Side-chain swaps in a nanobody against the recombinase XerD

The starting design was a 119-residue nanobody set against part of XerD, a bacterial site-specific recombinase.

Target sequence: MVTKFQKFLEKSDLSKSTVTSYVWTINHFLTQYEKIDKENLLAYKGYLIEHFKPQTVNLRLQALNKYLEFISKERLKLKFVKVQQKTSSKMLSAMQITSS

Starting nanobody: QVQLVESGGGLVQAGGSLRLSCAASGSISGLLLRGWYRQAPGKQRELVATIDSLGITNYADSVKGRFTISRDNAKNTVYLQMNSLKPEDTAVYYCRHVYFRDHDVINYWGQGTQVTVSS

Here is the predicted structure of the unmutated complex.
Amino acid sequence: MVTKFQKFLEKSDLSKSTVTSYVWTINHFLTQYEKIDKENLLAYKGYLIEHFKPQTVNLRLQALNKYLEFISKERLKLKFVKVQQKTSSKMLSAMQITSS
Amino acid sequence: QVQLVESGGGLVQAGGSLRLSCAASGSISGLLLRGWYRQAPGKQRELVATIDSLGITNYADSVKGRFTISRDNAKNTVYLQMNSLKPEDTAVYYCRHVYFRDHDVINYWGQGTQVTVSS
């Protein structure tokens, strides 16, 4: 039951909102796919990349990877996508130190 | 083993309503997700609506605001209330249950019930 995965997550010192988000992600994957295998996981990752920003994609991928750990299928874990962060112009100016 | 029995399909005029039911026989231990999918002639089966074990629902965009999924756990039954029906809703509707058992996902499907919406 989803309750077993939820309890597994609670042992990982995650917030309640994070646990809820992870459970939602697994169930959402299952609305689209009947099996948890590499082909379907990669197809779902492609869907996430197409519809969401990289930070959100990686949050959802972390949920999938945690579930794969829970069901002892770590070999199927998905690689994260690269995230480019905006850096404040004021922060960049303050941190621009000559280091050649 | 789980057996799923759908009912409530039929012929209805556009703008009308139908309520589909899916009763499960057998144990519902390990239930993750229940839902409705549909398949029109010549098309792939598509998601209509799901409800998970926490009561969280998900709907296809084409049915949002018109269809409502609900459950009665005492009767082991899931429902699809279909309002404001359109000819494009014509399809065979399938009930799906998803269980997690022995570290694996198990899917059960109903045999399907025909919904026909005439203009």
């Amino acid at each position: 039951m989803v309750t077993k995965f939820q309890k597994f997550l609670e042992k990982s010192d995650l917030s309640k909102s994070t646990v809820t988000s992870y459970v939602w992600t697994i169930n959402h994957f299952l609305t689209q796919y009947e099996k948890i295998d590499k082909e379907n996981l990669l197809a779902y990752k492609g869907y996430l990349i197409e519809h969401f920003k990289p930070q959100t994609v990686n949050l959802r991928l972390q949920a999938l990877n945690k579930y794969l750990e829970f069901i002892s299928k770590e070999r199927l874990k998905l690689k994260f996508v690269k995230v480019q962060q905006k850096t404040s112009s004021k922060m960049l100016s303050a941190m621009q130190i000559t280091s050649s | 083993q789980v057996q799923l029995v759908e009912s409530g399909g039929g012929l209805v005029q556009a703008g009308g309503s139908l309520r589909l039911s899916c009763a499960a026989s057998g144990s519902i231990s390990g239930l993750l997700l229940r839902g409705w999918y549909r398949q029109a002639p010549g098309k792939q089966r598509e998601l209509v609506a799901t409800i998970d074990s926490l009561g969280i629902t998900n709907y296809a965009d084409s049915v949002k605001g018109r269809f409502t999924i609900s459950r009665d756990n005492a009767k082991n039954t899931v429902y699809l209330q279909m309002n404001s029906l359109k000819p494009e809703d014509t399809a065979v509707y399938y009930c799906r249950h998803v269980y997690f058992r022995d570290h694996d996902v198990i899917n059960y499907w109903g045999q399907g019930t025909q919904v026909t919406v005439s203009s």

Residues are numbered sequentially along each chain, without an antibody numbering scheme. All structures and outcomes described here are model predictions, untested by experiment.

The nanobody sat across a target helix and the loop that follows it. On the helix, binder Asp52 hydrogen-bonded to target Asn27, binder Leu33 covered Leu30 and Thr31, and binder Thr50 and Tyr37 also met Thr31. From CDR3, Arg96 bonded to the backbone of target Leu30 and Tyr33, while Asn107 joined framework Trp109 in holding target Glu34. Binder Val105 lay against target Leu30 and Ile36, Phe100 against target Ile71, and Leu32 against the target's N-terminus. Each step made its swaps on the baseline, meaning the best design up to then, and was compared with it.

1. D104G made the modelled interaction much weaker. In CDR3, binder Asp104 had only grazed target Lys73, yet with glycine the nanobody found no reliable placement. So slight a contact does not explain the loss. Glycine frees the backbone, and it may have loosened this loop. The starting design remained the baseline.

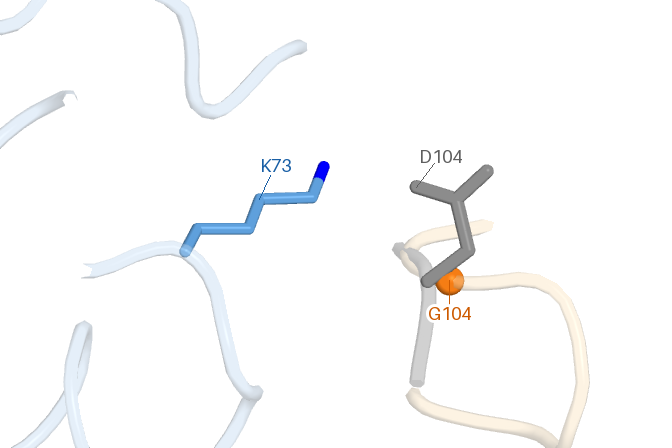
D104G near target Lys73, overlaid on the earlier pose, with the old side chain gray, the new one orange and target residues blue. Dashes in these pictures mark polar contacts in a single prediction; only those that persist from model to model count as bonds in the text.

2. T50Y left the modelled interaction about the same. The CDR2 tyrosine kept threonine's contact with target Thr31 and also reached Asn27. Binder Leu33 shifted from Thr31 to Asn27, and Asp52 stopped packing on Asn27. The larger ring seemed to redistribute contacts without net benefit, and it was not kept.

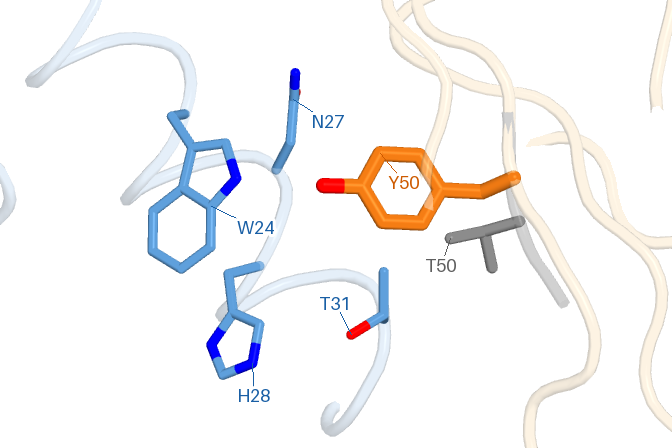
T50Y with target Trp24, Asn27, His28 and Thr31.

3. With H103R/V105I, the modelled interaction got stronger, and the pair entered the baseline. Binder Ile105 rested on target Leu30 and Ile36 as valine had, bringing an extra carbon to that hydrophobic patch. His103 had brushed target Ile71 and Lys73, and arginine just as lightly brushed Phe70, Ile71 and Ser72. Fuller packing is a plausible cause, but the two CDR3 swaps were not separated.

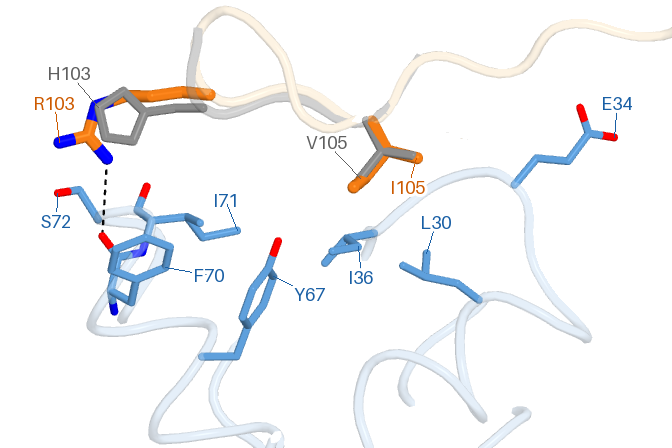
H103R/V105I with target Leu30, Ile36, Phe70, Ile71 and Ser72.

4. L32I/F100E strengthened the modelled interaction, and both swaps were carried forward. In CDR1, Leu32 had by now only skimmed target Asn27 and Leu30, whereas isoleucine settled against Leu30. Phe100 had lain on target Phe70 and Ile71; glutamate instead met Thr3 and Lys4 and bonded to the backbone of Lys4 and Phe5. A carboxylate suits the exposed amide groups at the start of a helix, which may have helped. Binder Leu33 and Ser53 also gained contacts with target Asn27, and Leu54 with Trp24, so neither swap can take sole credit.

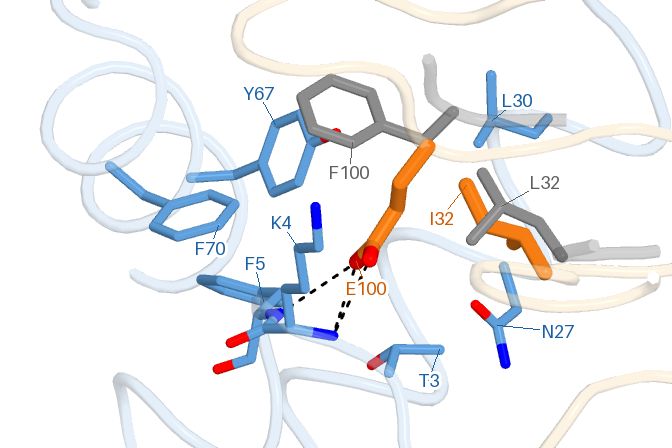
L32I/F100E with target Thr3, Lys4, Phe5, Leu30 and Phe70.

5. S53I/R96F weakened the modelled interaction sharply, leaving no dependable pose, and was dropped. Binder Ser53 had bonded to target Asn27, and Arg96 to the backbone of Leu30 and Tyr33. Neither hydrophobic replacement can make side-chain hydrogen bonds, so either loss could have mattered.

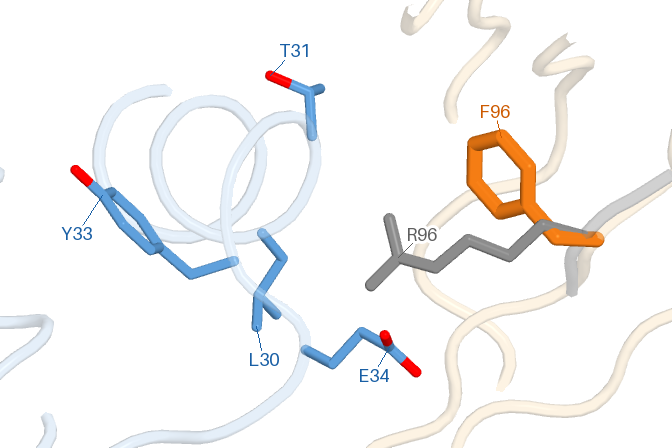
R96F overlaid on the earlier pose, with target Leu30, Thr31, Tyr33 and Glu34.

6. R103H made no appreciable difference to the modelled interaction. In this baseline, binder Arg103 lay on target Ile71 and bonded to Ser72 and the Phe70 backbone. Histidine kept all but the Ser72 bond, which suggests that this bond contributed little. Arginine stayed.

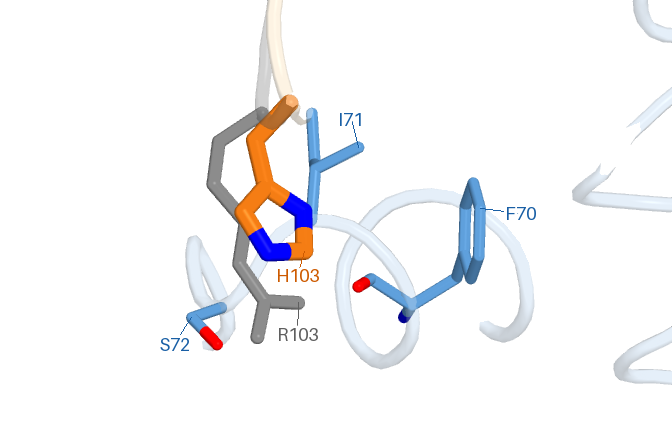
R103H with target Phe70, Ile71 and Ser72.

7. After R96M, the modelled interaction was far weaker, and the swap was discarded. Methionine is long and flexible like arginine, but it cannot donate hydrogen bonds to the backbone of target Leu30 and Tyr33, and no convincing pose emerged. This lone swap pointed to arginine's charged tip as an anchor for the carbonyls where the helix ends.

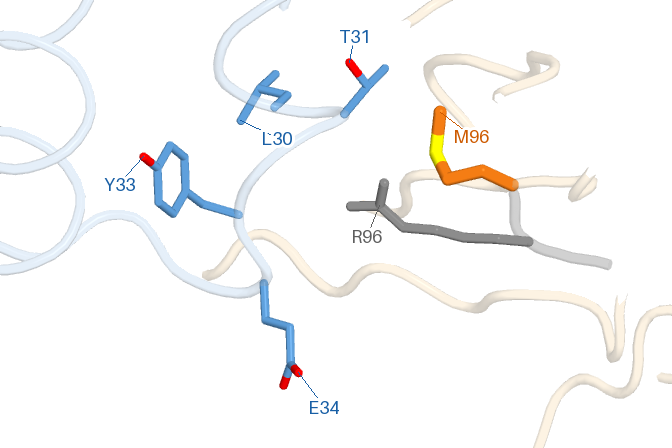
R96M with target Leu30, Thr31, Tyr33 and Glu34.

8. V98I gave a weaker modelled interaction. The CDR3 valine had hardly reached target Leu30, and isoleucine pressed against it. However, binder Leu33 came off Leu30, Thr50 came off Thr31, and Asp52 lost its bond to Asn27, while binder Ser53 and Leu54 picked up target Met1. The extra bulk probably nudged the nanobody out of its seat on the helix, so valine was retained.

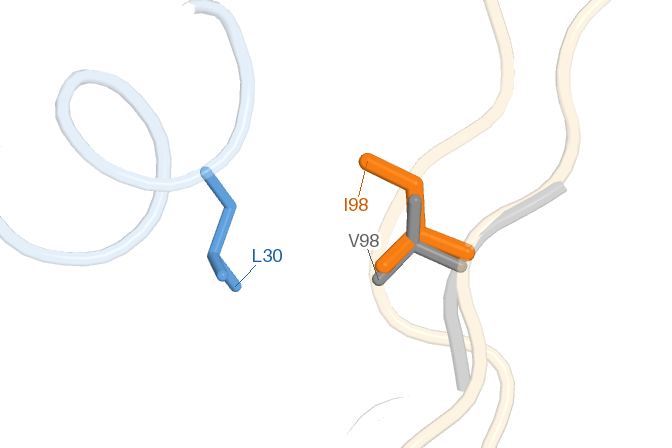
V98I with target Leu30.

9. R96I/D104W left the modelled interaction much weaker and was not adopted. The nanobody took a different pose, with Ile96 resting on target Thr31 in place of arginine's two backbone bonds. Trp104 lay against target Glu34 and Lys35, where aspartate had grazed Lys73. Losing arginine could account for the result, though the bulky tryptophan may have contributed.

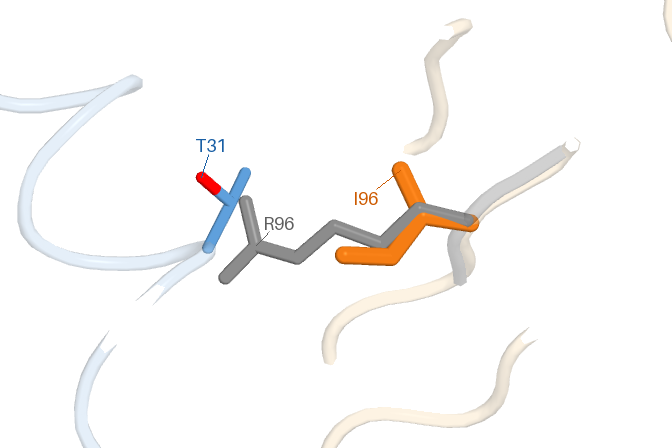
R96I with target Thr31, the old binder laid onto the new pose.

10. With T50V/R103Y, the modelled interaction held roughly steady, and so did the baseline. Binder Val50 barely reached target Thr31, against which threonine had rested. Tyr103 traded arginine's hydrogen bonds for packing on target Phe70 and Ile71, and binder Glu100 also came against Phe70. Both positions looked tolerant, although opposing effects could have cancelled.

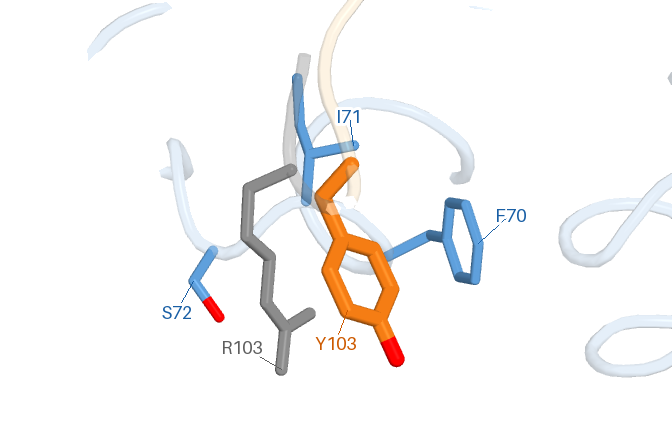
R103Y with target Phe70, Ile71 and Ser72.

11. D104G, tried on the current baseline, made the modelled interaction stronger and was carried forward. Aspartate's glancing contact with target Lys73 gave way to faint ones between glycine and target Ile36, Tyr67 and Ile71. The backbone of binder Arg103 gained a bond to Lys73, while binder Leu33 let go of Asn27. Glycine may have allowed the loop to settle closer. The same swap had been very costly in step 1, so its effect apparently depended on the swaps acquired since, which included both its neighbours.

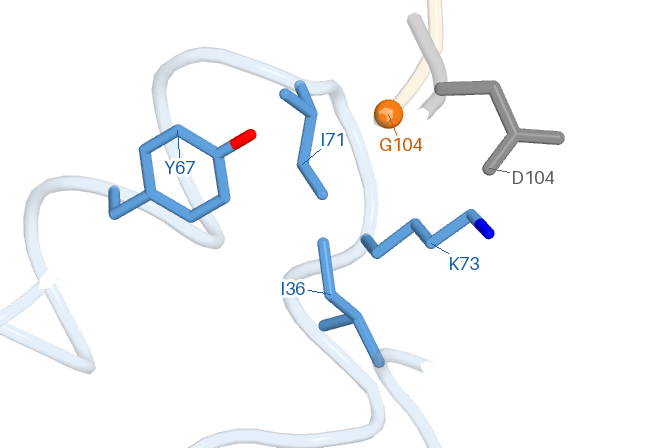
D104G with target Ile36, Tyr67, Ile71 and Lys73.

12. The modelled interaction fell steeply with G30N/E100F, and the pair was set aside. No trustworthy pose remained. Phenylalanine could not supply binder Glu100's bonds to the backbone of target Lys4 and Phe5, although earlier designs had docked with it. Binder Gly30 had only brushed target Met1, but a side chain there might have disturbed CDR1, so the cause stayed uncertain.

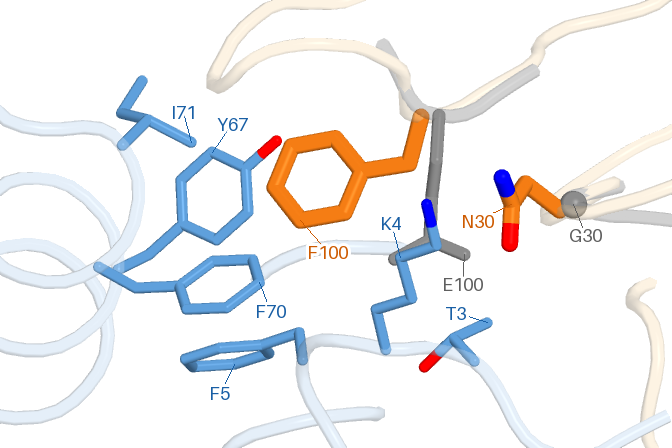
G30N/E100F overlaid on the earlier pose, with target Thr3, Lys4, Phe5, Phe70 and Ile71.

13. L31G/R103Q produced a far weaker modelled interaction, with no settled placement, and was not kept. Binder Leu31 had scarcely touched target Thr3. Arg103 had bonded to the target's Ser72 backbone and, through its own backbone, to Lys73, despite the like charge of target Arg75 nearby. Because position 103 had accepted other residues before, a loss of CDR1 shape is a reasonable suspect, but glutamine was not ruled out.

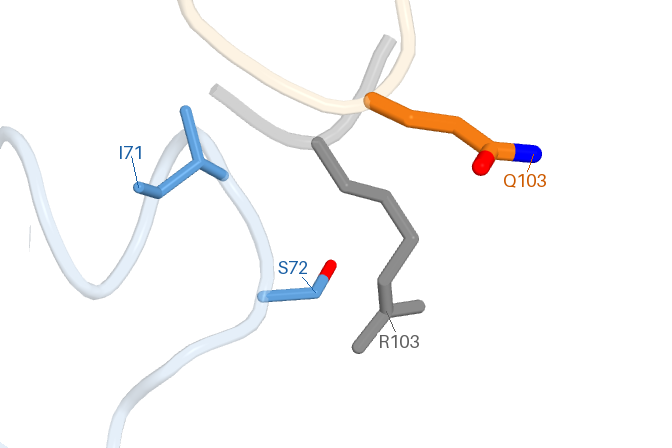
R103Q overlaid on the earlier pose, with target Ile71 and Ser72.

14. L54I/N107H greatly weakened the modelled interaction, and the baseline stood. Binder Leu54 had nestled against target Val23 and Trp24, and Asn107 had lain on Glu34 and bonded to its backbone. The variant could not be placed with confidence. Earlier branching at 54 or a ring at 107 could each have spoiled a close fit.

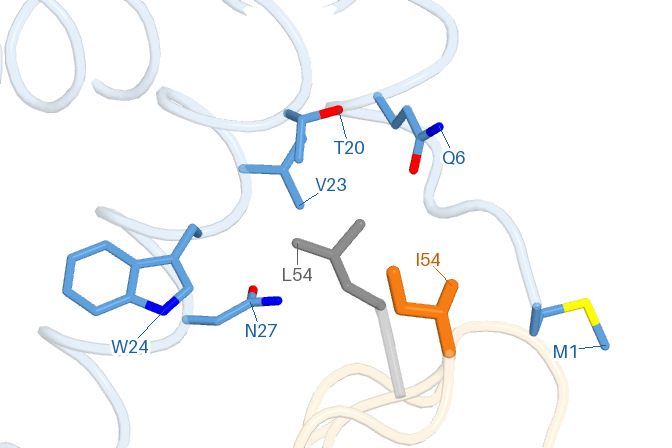
L54I overlaid on the earlier pose, with target Thr20, Val23, Trp24 and Asn27.

15. With E100S/N107Q, the modelled interaction became much weaker and had no reliable pose, so neither swap was retained. Serine was probably too short to reach the backbone of target Lys4 and Phe5 as glutamate had. Glutamine kept asparagine's amide but carried it one carbon farther out, perhaps past the backbone of target Glu34. Their separate costs were unknown.

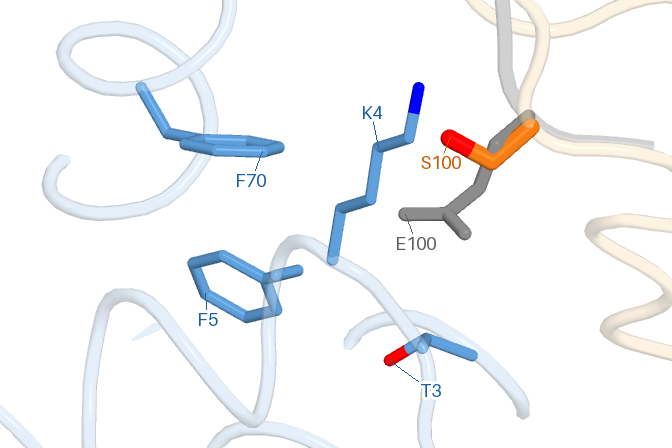
E100S overlaid on the earlier pose, with target Thr3, Lys4, Phe5 and Phe70.

16. N58Q/N107D also made the modelled interaction far weaker and was dropped. In CDR2, Asn58 had skimmed target His28, Thr31 and Gln32, and glutamine leaned on Thr31. Asp107 lost the bond to target Glu34 and barely met it, plausibly because aspartate lacks the amide donor and repels another acid. Binder Arg45 gained a salt bridge to Glu34, and Leu47 and Thr50 made new contacts with Thr31. These evidently did not compensate, as binder Ile32, Leu33 and Ser53 lost their holds on target Leu30, Thr31 and Asn27, respectively.

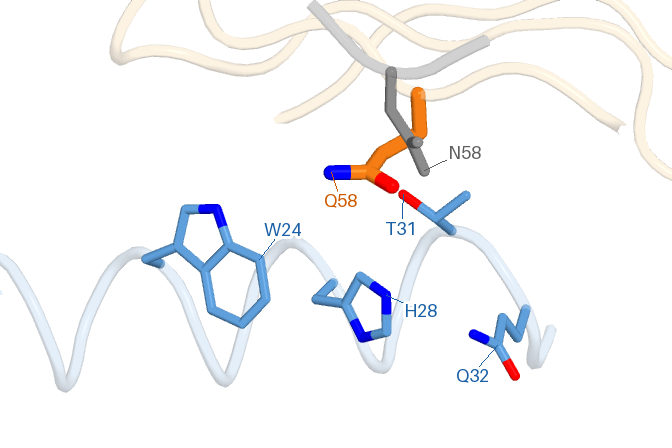
N58Q with target Trp24, His28, Thr31 and Gln32.

The best design was the baseline from step 11, carrying L32I/F100E/H103R/D104G/V105I. Its modelled interaction was much stronger than that of the start, and its interface was predicted with confidence.

Final nanobody: QVQLVESGGGLVQAGGSLRLSCAASGSISGLILRGWYRQAPGKQRELVATIDSLGITNYADSVKGRFTISRDNAKNTVYLQMNSLKPEDTAVYYCRHVYERDRGIINYWGQGTQVTVSS

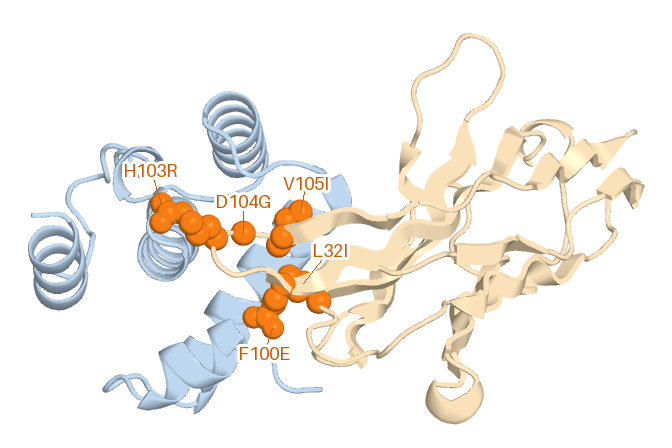
The final complex, with the target pale blue, the binder pale orange and side chains that differ from the start as orange spheres.

For this target, the predictions favor hydrogen bonds to exposed backbone around a closely fitted hydrophobic centre. The clearest preference is for binder Arg96, bonding to target Leu30 and Tyr33. They also favor Glu100 at the backbone of target Lys4 and Phe5, and Asn107 at Glu34, though these positions were only changed in pairs. Aliphatic residues at binder 32, 33 and 105 cover target Leu30, Thr31 and Ile36, and Leu54 covers Val23 and Trp24. Polar Asp52 and Ser53 engage target Asn27, while framework Tyr37 and Trp109 bond to Thr31 and Glu34.

Binder positions 50 and 103 appear to allow some variety, and glycine at 104 is favored only with the other retained swaps in place. The predictions argue against hydrophobic residues at 96, extra bulk at 98 and, less certainly, any replacement of Asn107 or new contacts gained at the expense of the grip on the target helix.